# Side-chain choices in a nanobody against a phage tail assembly protein

The target is a phage tail assembly protein from Phyllobacteriaceae, possibly a single domain of it.

Target sequence: MRFDLRSPINRDDIHINTVVLRKPTLADRIALAKGFAGIEPTEDAKQGREMAVAMVARLCDLPPAAVRSMAIGDFRLITEAAIAALEGGNSNA

Starting nanobody, numbered sequentially along the chain: QVQLQESGGGLVQAGGSLRLSCAVSGITKGILLQYWYRQAPGKQRELVAIILPGGITAYADSAKGRFTISRDNTKNTVYLQMDNLKPEDTAVYYCNANTAFGSYWGQGTQVTVSS

Predicted starting complex, target first:
């Protein structure tokens, strides 16, 4: 799934206009599950945000720093698509 | 407006079962983590169970083997099936949902297990 960023990522050594969200593999699911096993539950949004950064970075093949640089609207849209892709690995809803 | 509403609490005898529900409204996308917590009188709130995207779950030691967290995405609802209940399970049970931008709590539902 392809996303043209409304606000391109421009960092000193990174310039990104387009992000491609891959279909999750078994290896992706295992890696994400393993990373989340080490996350302590919190009462604020920090844990959800770090989970979202990890998912987007892995499934879009981006550095986490680039993901943290996304404009909030682009990040929200791509995060929602990543969640749906992970859910789609199960049976039909 | 995001709202979480717990239901299914009540009074039950030891060895019994209850199923708690947590219905989420005001948002249907972007939920990353959903939890069940509980708080007994005079105690700190404790994690009971967690569910992640793709159906990955984890449990506190006190809940393992007796409690099951699950999610129905078509109803935007999370469940906690509680079997073989004990008096020490008596608490107010809370659900929580995390997005990348917010943490949202329900008001809780009372579970009372009599001996």
């Amino acid at each position: 799934m392809r996303f043209d960023l409304r606000s391109p990522i421009n960092r000193d050594d990174i310039h990104i206009n387009t992000v491609v969200l891959r279909k999750p593999t078994l290896a992706d699911r295992i890696a994400l599950a393993k990373g989340f096993a080490g996350i302590e539950p919190t009462e604020d949004a920090k844990q959800g945000r770090e989970m979202a950064v990890a998912m987007v970075a892995r499934l879009c093949d981006l550095p986490p720093a680039a993901v943290r640089s996304m404009a909030i609207g682009d990040f929200r849209l791509i995060t929602e698509a990543a969640i749906a892709a992970l859910e789609g690995g199960n049976s039909n809803a | 407006q995001v709202q979480l509403q717990e239901s299914g609490g009540g009074l039950v005898q030891a060895g019994g079962s209850l199923r708690l529900s947590c219905a989420v409204s005001g948002i249907t996308k972007g939920i990353l983590l959903q939890y069940w917590y509980r708080q007994a009188p005079g105690k700190q709130r404790e994690l009971v169970a967690i569910i992640l995207p793709g159906g990955i779950t984890a449990y506190a030691d006190s809940a393992k083997g007796r409690f099951t967290i699950s999610r129905d995405n078509t109803k935007n609802t999370v469940y906690l099936q509680m079997d073989n209940l004990k008096p020490e399970d008596t608490a107010v049970y809370y659900c929580n949902a995390n997005t990348a931008f917010g943490s949202y709590w329900g008001q809780g539902t009372q579970v009372t297990v009599s001996s």

All structures and binding effects here are predicted by computation rather than measured.

## Candidate 1

The binder replacements are leucine 52 to isoleucine, proline 53 to valine and isoleucine 56 to serine, all in CDR2. Predicted affinity is higher, and this candidate replaces the starting design as the baseline.

Where proline met the target's Met51 and Leu86, valine lies against Ile83, Leu86 and Glu87. Ile52 keeps target Met51 but loses Phe36, and Ser56 only grazes Ala33. Valine's fit to this largely nonpolar helix surface may outweigh those losses.

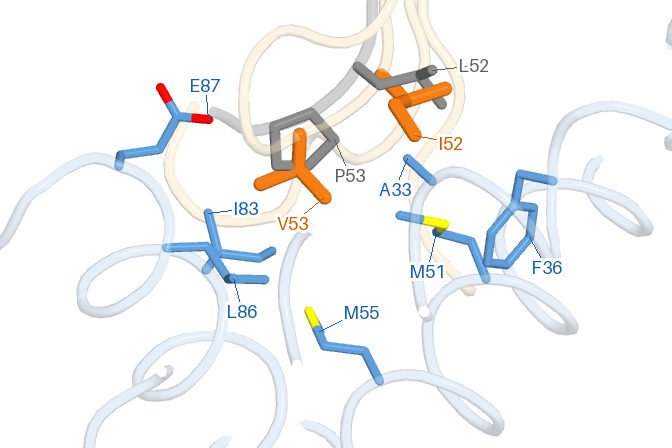
Proline 53 to valine and leucine 52 to isoleucine near target Met51, Ile83 and Leu86, with old side chains gray, new ones orange and target residues blue. Here and below, any dashes link polar atoms that lie close in one sampled model; the text follows the consensus of the predictions, so the two can differ.

## Candidate 2

Changing phenylalanine 101 to tyrosine and serine 103 to aspartate in CDR3 is predicted to weaken binding greatly.

In the baseline, Phe101 rests against target Ile72, Phe75 and Arg76, while Ser103 hydrogen-bonds to Glu43's backbone beside Asp44. The candidate cannot be placed reliably, so repulsion between aspartate and that acidic loop is only a possible cause.

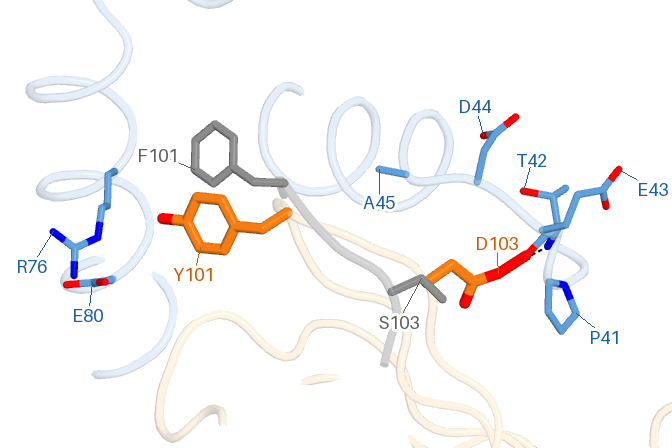
Phenylalanine 101 to tyrosine and serine 103 to aspartate, with target Glu43, Asp44 and Arg76.

## Candidate 3

This candidate combines valine 53 to arginine, threonine 99 to phenylalanine and serine 103 to alanine. It ranks far worse.

No dependable binding geometry emerges. Arginine brings charge to valine's mostly nonpolar site, phenylalanine adds bulk where CDR3 skims target Ala45, Gly48 and Arg49, and alanine lacks serine's hydroxyl. Any could contribute.

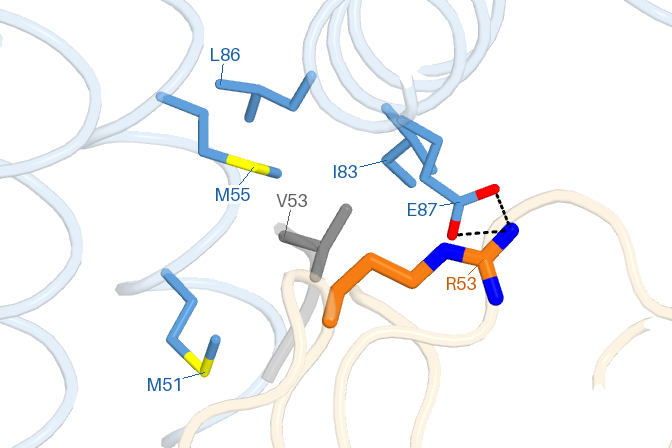
Valine 53 to arginine, with target Ile83, Leu86 and Glu87.

## Candidate 4

With leucine 32 to valine and tyrosine 35 to valine in CDR1, plus phenylalanine 101 to leucine, predicted binding is reduced.

The binder shifts position. Val32 gains target Phe36 but gives up Gly48, Met51 and Ile83; Val35 loses Pro41; and Leu101 retains only Arg76. These smaller side chains probably fill the interface less completely.

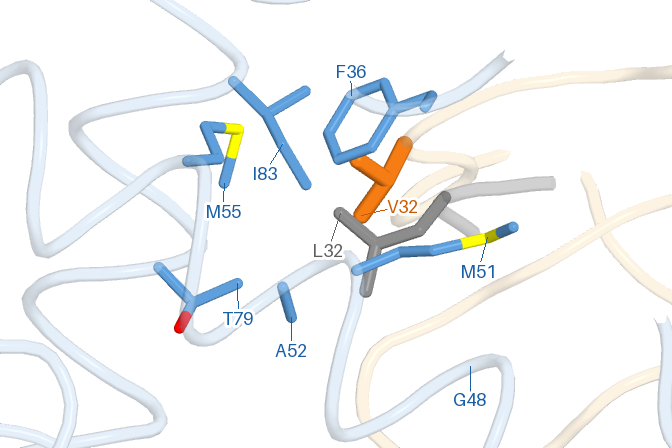
Leucine 32 to valine, with target Phe36, Met51 and Ile83.

## Candidate 5

Together, isoleucine 31 to phenylalanine, leucine 33 to isoleucine and serine 103 to tyrosine are predicted to be deleterious.

Position 31 remains marginal, and Ile33 keeps target Met51 but loses Gln47. Tyr103 lies against target Thr42 and Glu43 without serine's backbone hydrogen bond, suggesting that extra surface does not make up for the lost interactions.

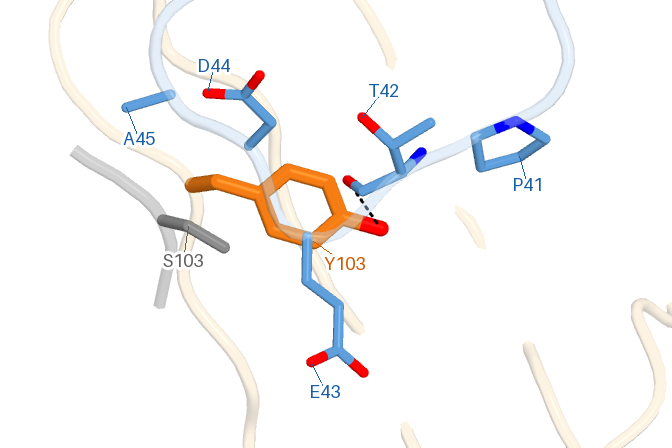
Serine 103 to tyrosine, with target Thr42, Glu43 and Asp44.

## Candidate 6

The replacements glycine 30 to aspartate, tyrosine 35 to asparagine and isoleucine 52 to valine give lower predicted affinity.

Asp30 puts a negative charge near target Glu80, a plausible penalty. Asn35 still meets target Pro41, and Val52 trades Met51 for Phe36. The binder's Ser103 also loses its hydrogen bond, although Tyr37 gains one.

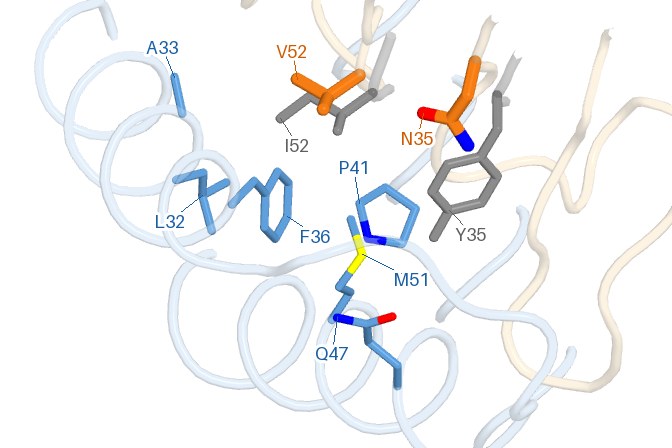
Isoleucine 52 to valine and tyrosine 35 to asparagine, with target Phe36, Pro41 and Met51.

## Candidate 7

Leucine 32 to threonine accompanies asparagine 98 to glutamine and serine 103 to alanine. The candidate ranks worse.

Thr32 hydrogen-bonds to target Gly48's backbone, and Gln98 adds a backbone bond to Asp44, while Ala103 loses the one to Glu43. New hydrogen bonds need not help: placing polar threonine among the target's Met51, Met55 and Ile83 may cost more than they return.

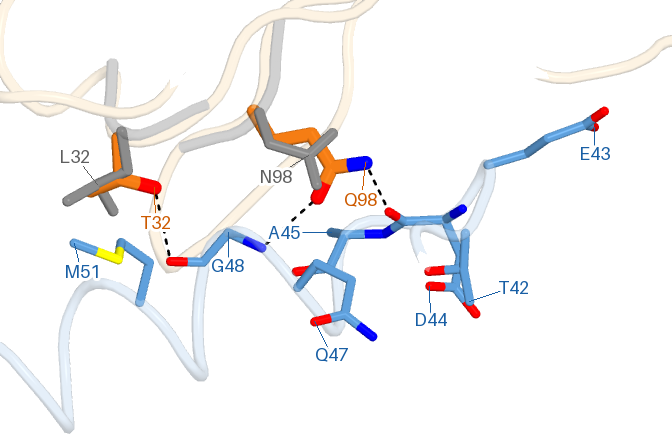
Leucine 32 to threonine and asparagine 98 to glutamine, with target Asp44, Gly48 and Met51.

## Candidate 8

Pairing leucine 33 to phenylalanine with phenylalanine 101 to serine sharply reduces predicted binding.

The modelled complex is too uncertain to assign contacts. A ring may crowd target Gln47 and Met51, where leucine sat, and serine offers little to cover Ile72 and Phe75.

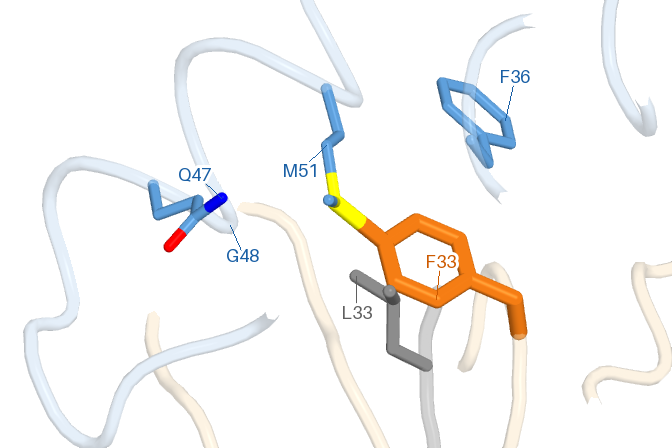
Leucine 33 to phenylalanine, with target Gln47 and Met51.

## Candidate 9

Alanine 58 to lysine in CDR2, with glycine 102 to asparagine in CDR3, is predicted to strengthen binding. Both enter the baseline.

Alanine made no lasting contact, whereas lysine is long enough to hydrogen-bond to target Ala37's backbone at the end of a helix. Position 102 only brushes target Ala45 either way, making lysine the likelier, though unproven, contributor.

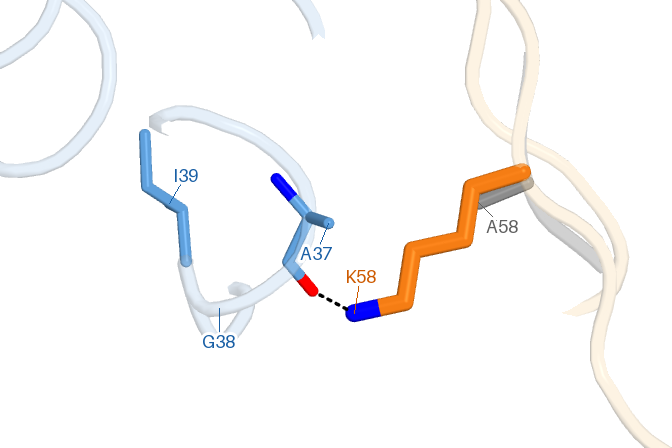
Alanine 58 to lysine, with target Ala37, Gly38 and Ile39.

## Candidate 10

Here the changes are valine 53 to methionine, threonine 99 to phenylalanine and alanine 100 to leucine. Predicted affinity is much lower.

Met53 exchanges target Met51 and Glu87 for Met55. Leu100 extends beyond target Phe75 to Arg49, Arg76 and Thr79, while Phe99 makes little contact. Binder Lys29 loses Glu80, and Leu32 loses Met55. Crowding is possible, but the contacts do not explain so large a drop.

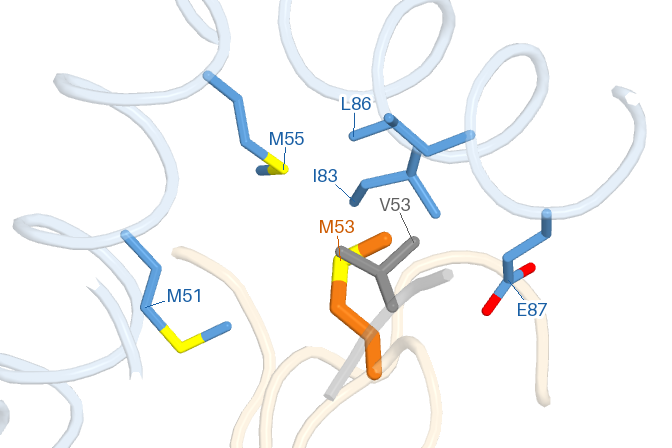
Valine 53 to methionine, with target Met55, Ile83 and Leu86.

## Candidate 11

Predicted binding is reduced by leucine 32 to tryptophan together with isoleucine 52 to valine.

Tryptophan reaches target Ile39 but loses Ala52, and Val52 keeps Phe36 without Met51. The binder's Leu33, Ala100 and Ser103 also lose contacts, as might happen if the large ring props the surfaces apart.

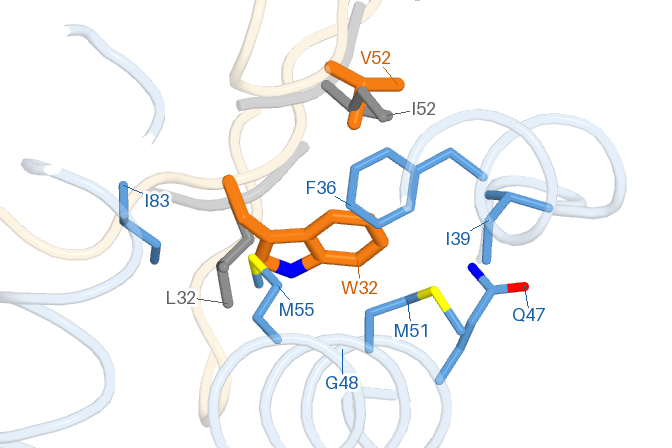
Leucine 32 to tryptophan and isoleucine 52 to valine, with target Phe36, Ile39 and Met51.

## Candidate 12

A candidate carrying tyrosine 35 to tryptophan, lysine 58 to tyrosine and serine 103 to phenylalanine ranks worse.

Every ring finds target surface: Trp35 adds Met51, Tyr58 covers Ala33, Lys34 and Ala37, and Phe103 meets Thr42 and Glu43. However, lysine's hydrogen bond disappears and the binder moves, its Leu32 leaving target Gly48 and Ala52. The added bulk may disturb the central fit.

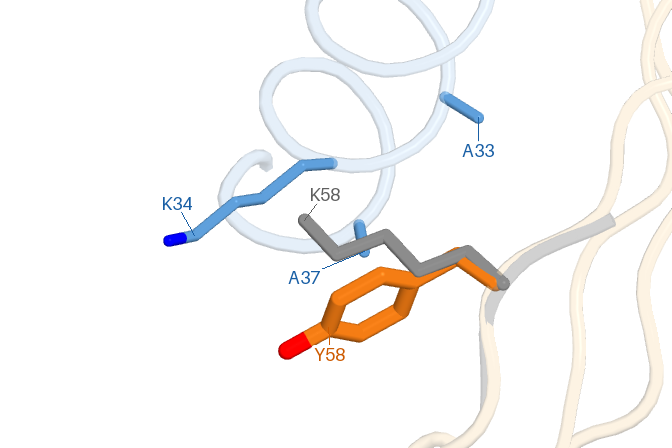
Lysine 58 to tyrosine near target Ala33, Lys34 and Ala37, with the old binder superimposed on the new pose.

## Candidate 13

Leucine 32 to valine, valine 53 to isoleucine and threonine 99 to tyrosine are jointly predicted to be strongly deleterious.

Without a trustworthy pose, the cause stays open. The aliphatic swaps reshape side chains that both meet target Met51 and Ile83. An aromatic residue at 99 also features in the large drops of candidates 3 and 10, suggesting limited room there.

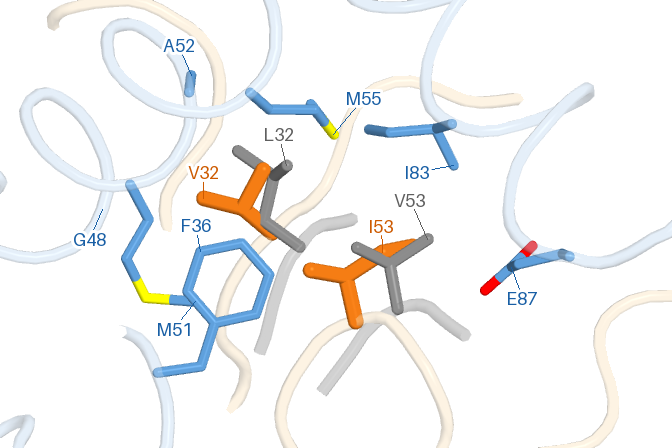
Leucine 32 to valine and valine 53 to isoleucine, with target Met51, Met55 and Ile83.

## Candidate 14

After isoleucine 31 to methionine and phenylalanine 101 to asparagine, predicted affinity is far lower.

Position 31 hardly engages target Ile83 in either form. Small, polar Asn101 merely skims target Ala45 and Ile72, abandoning Phe75 and Arg76, and binder Leu32 loses Met51. Removal of the hydrophobic ring is the likeliest cause.

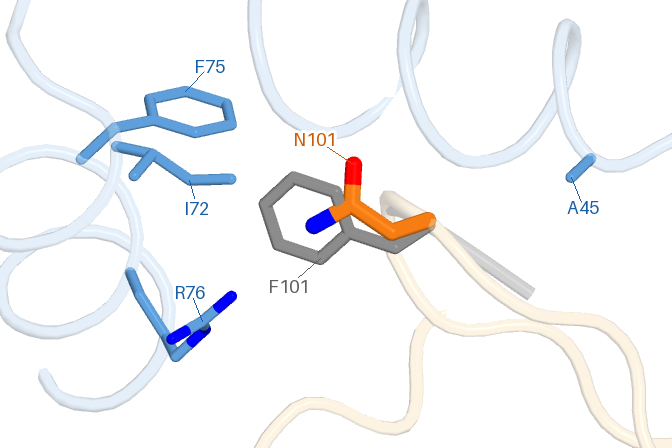
Phenylalanine 101 to asparagine, with target Ile72, Phe75 and Arg76.

## Candidate 15

Combining glycine 30 to tryptophan, tyrosine 35 to phenylalanine and glycine 54 to isoleucine ranks much worse.

Phe35 keeps target Pro41. Where the glycines made little contact, Trp30 meets target Arg76 and Glu80, and Ile54 meets the target's Leu32, Ala33, Phe36 and Leu86. Yet binder Val53 loses Ile83 and Leu86, and Ala100 loses Phe75. The new bulk appears to displace established packing.

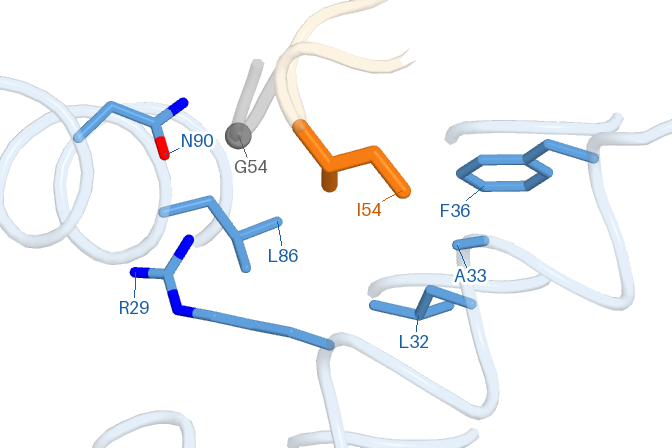
Glycine 54 to isoleucine, with target Leu32, Ala33, Phe36 and Leu86.

## Candidate 16

Serine 56 to phenylalanine with lysine 58 to glutamine is predicted to be roughly neutral, so the baseline stands.

Phe56 makes fuller contact with target Ala33. Gln58 bonds to the backbones of target Phe36 and Gly38 instead of Ala37, suggesting that another long hydrogen-bond donor can serve here.

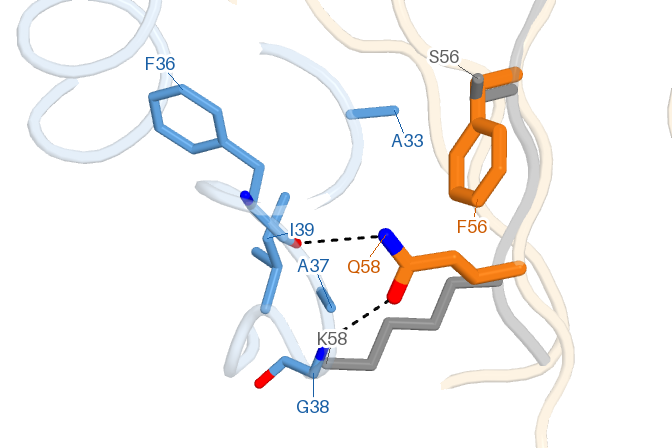
Lysine 58 to glutamine and serine 56 to phenylalanine, with target Ala33, Phe36 and Gly38.

## Candidate 17

With isoleucine 52 to threonine, serine 56 to aspartate and threonine 99 to serine, predicted binding is improved. This becomes the baseline.

Smaller Thr52 preserves contact with target Phe36 and Met51, Asp56 settles against Ala33 and Phe36, and Ser99 remains peripheral. Binder Val53 gains Met55, while Tyr35 leaves Pro41 and now hydrogen-bonds to Gln47. CDR2 may sit more snugly, although no replacement can be credited individually.

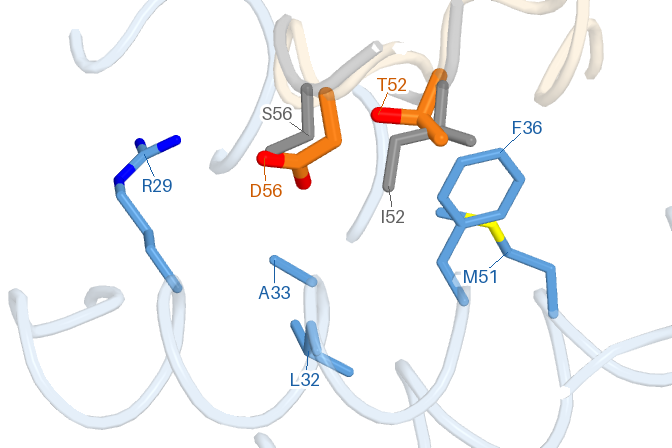
Isoleucine 52 to threonine and serine 56 to aspartate, with target Ala33, Phe36 and Met51.

## Candidate 18

Lysine 29 to proline joins two reversions, threonine 52 to isoleucine and serine 99 to threonine. The set is predicted to weaken binding.

Proline loses lysine's contact with target Glu80, Ile52 trades Met51 for Ala33, and position 99 stays marginal. Binder Tyr35 also loses Gln47. A new salt bridge from framework Arg71 to target Glu87 apparently does not compensate.

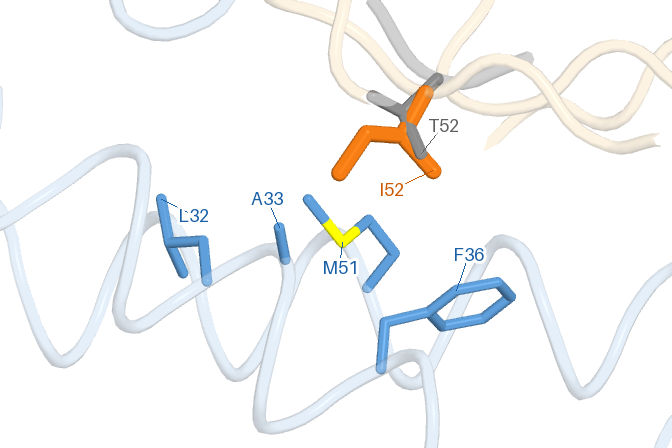
Threonine 52 to isoleucine, with target Ala33, Phe36 and Met51.

## Candidate 19

Tyrosine 35 to phenylalanine, threonine 52 to lysine and glycine 54 to threonine lower predicted affinity.

Lacking a hydroxyl, Phe35 cannot hydrogen-bond to target Gln47 and meets Pro41 instead. Lys52 bonds to target Phe36's backbone but loses Met51, while Thr54 contacts Phe36 and bonds to Asn90 through the backbone. Binder Leu33 and Ile50 both lose Phe36, so the polar gains may come at the expense of hydrophobic packing.

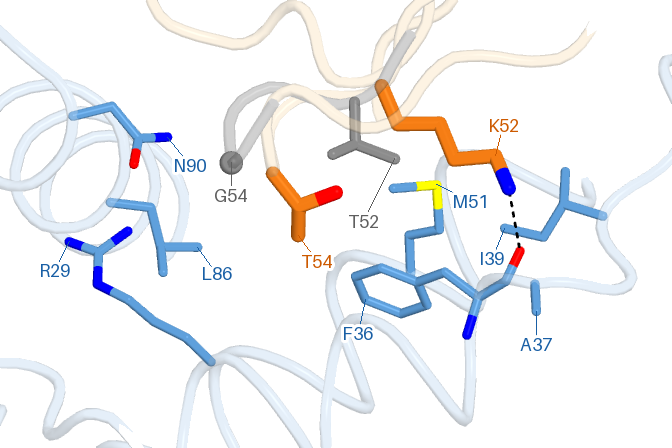
Threonine 52 to lysine and glycine 54 to threonine, with target Phe36, Met51 and Asn90.

## The resulting design and the target's preferences

Candidate 17 is the best overall, ranking far better than the start, with a confidently predicted interface. It carries Thr52, Val53, Asp56, Lys58, Ser99 and Asn102.

Final sequence: QVQLQESGGGLVQAGGSLRLSCAVSGITKGILLQYWYRQAPGKQRELVAIITVGGDTKYADSAKGRFTISRDNTKNTVYLQMDNLKPEDTAVYYCNANSAFNSYWGQGTQVTVSS

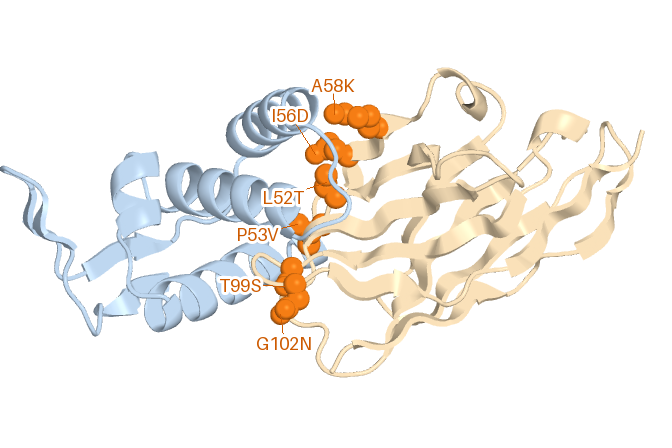
The final complex, with the target pale blue, the binder pale orange and side chains that differ from the start as orange spheres.

Because replacements always came in groups, preferences at single positions are inferences. The predictions favor moderately sized hydrophobic residues against the target's helices: binder Leu32 at Gly48 and Ile83, Leu33 at Phe36 and Met51, and Val53 at Met55, Ile83 and Leu86. They also favor Phe101 against target Ile72, Phe75 and Arg76, since every candidate replacing it ranks worse.

Around target Phe36, the favored combination is compact Thr52 and Asp56, with a long donor such as Lys58 reaching the nearby backbone. Polar partners suit the target's acidic loop and the adjoining helix: binder Arg45 forms a salt bridge with Glu43, Ser103 bonds to that residue's backbone, and Tyr35 bonds to Gln47.

The predictions disfavor aromatic residues at binder positions 99 and 103, enlarging Gly30 or Gly54, and negative charge beside target Glu43, Asp44 or Glu80. Above all, they favor adding contacts where the existing hydrophobic fit can stay intact.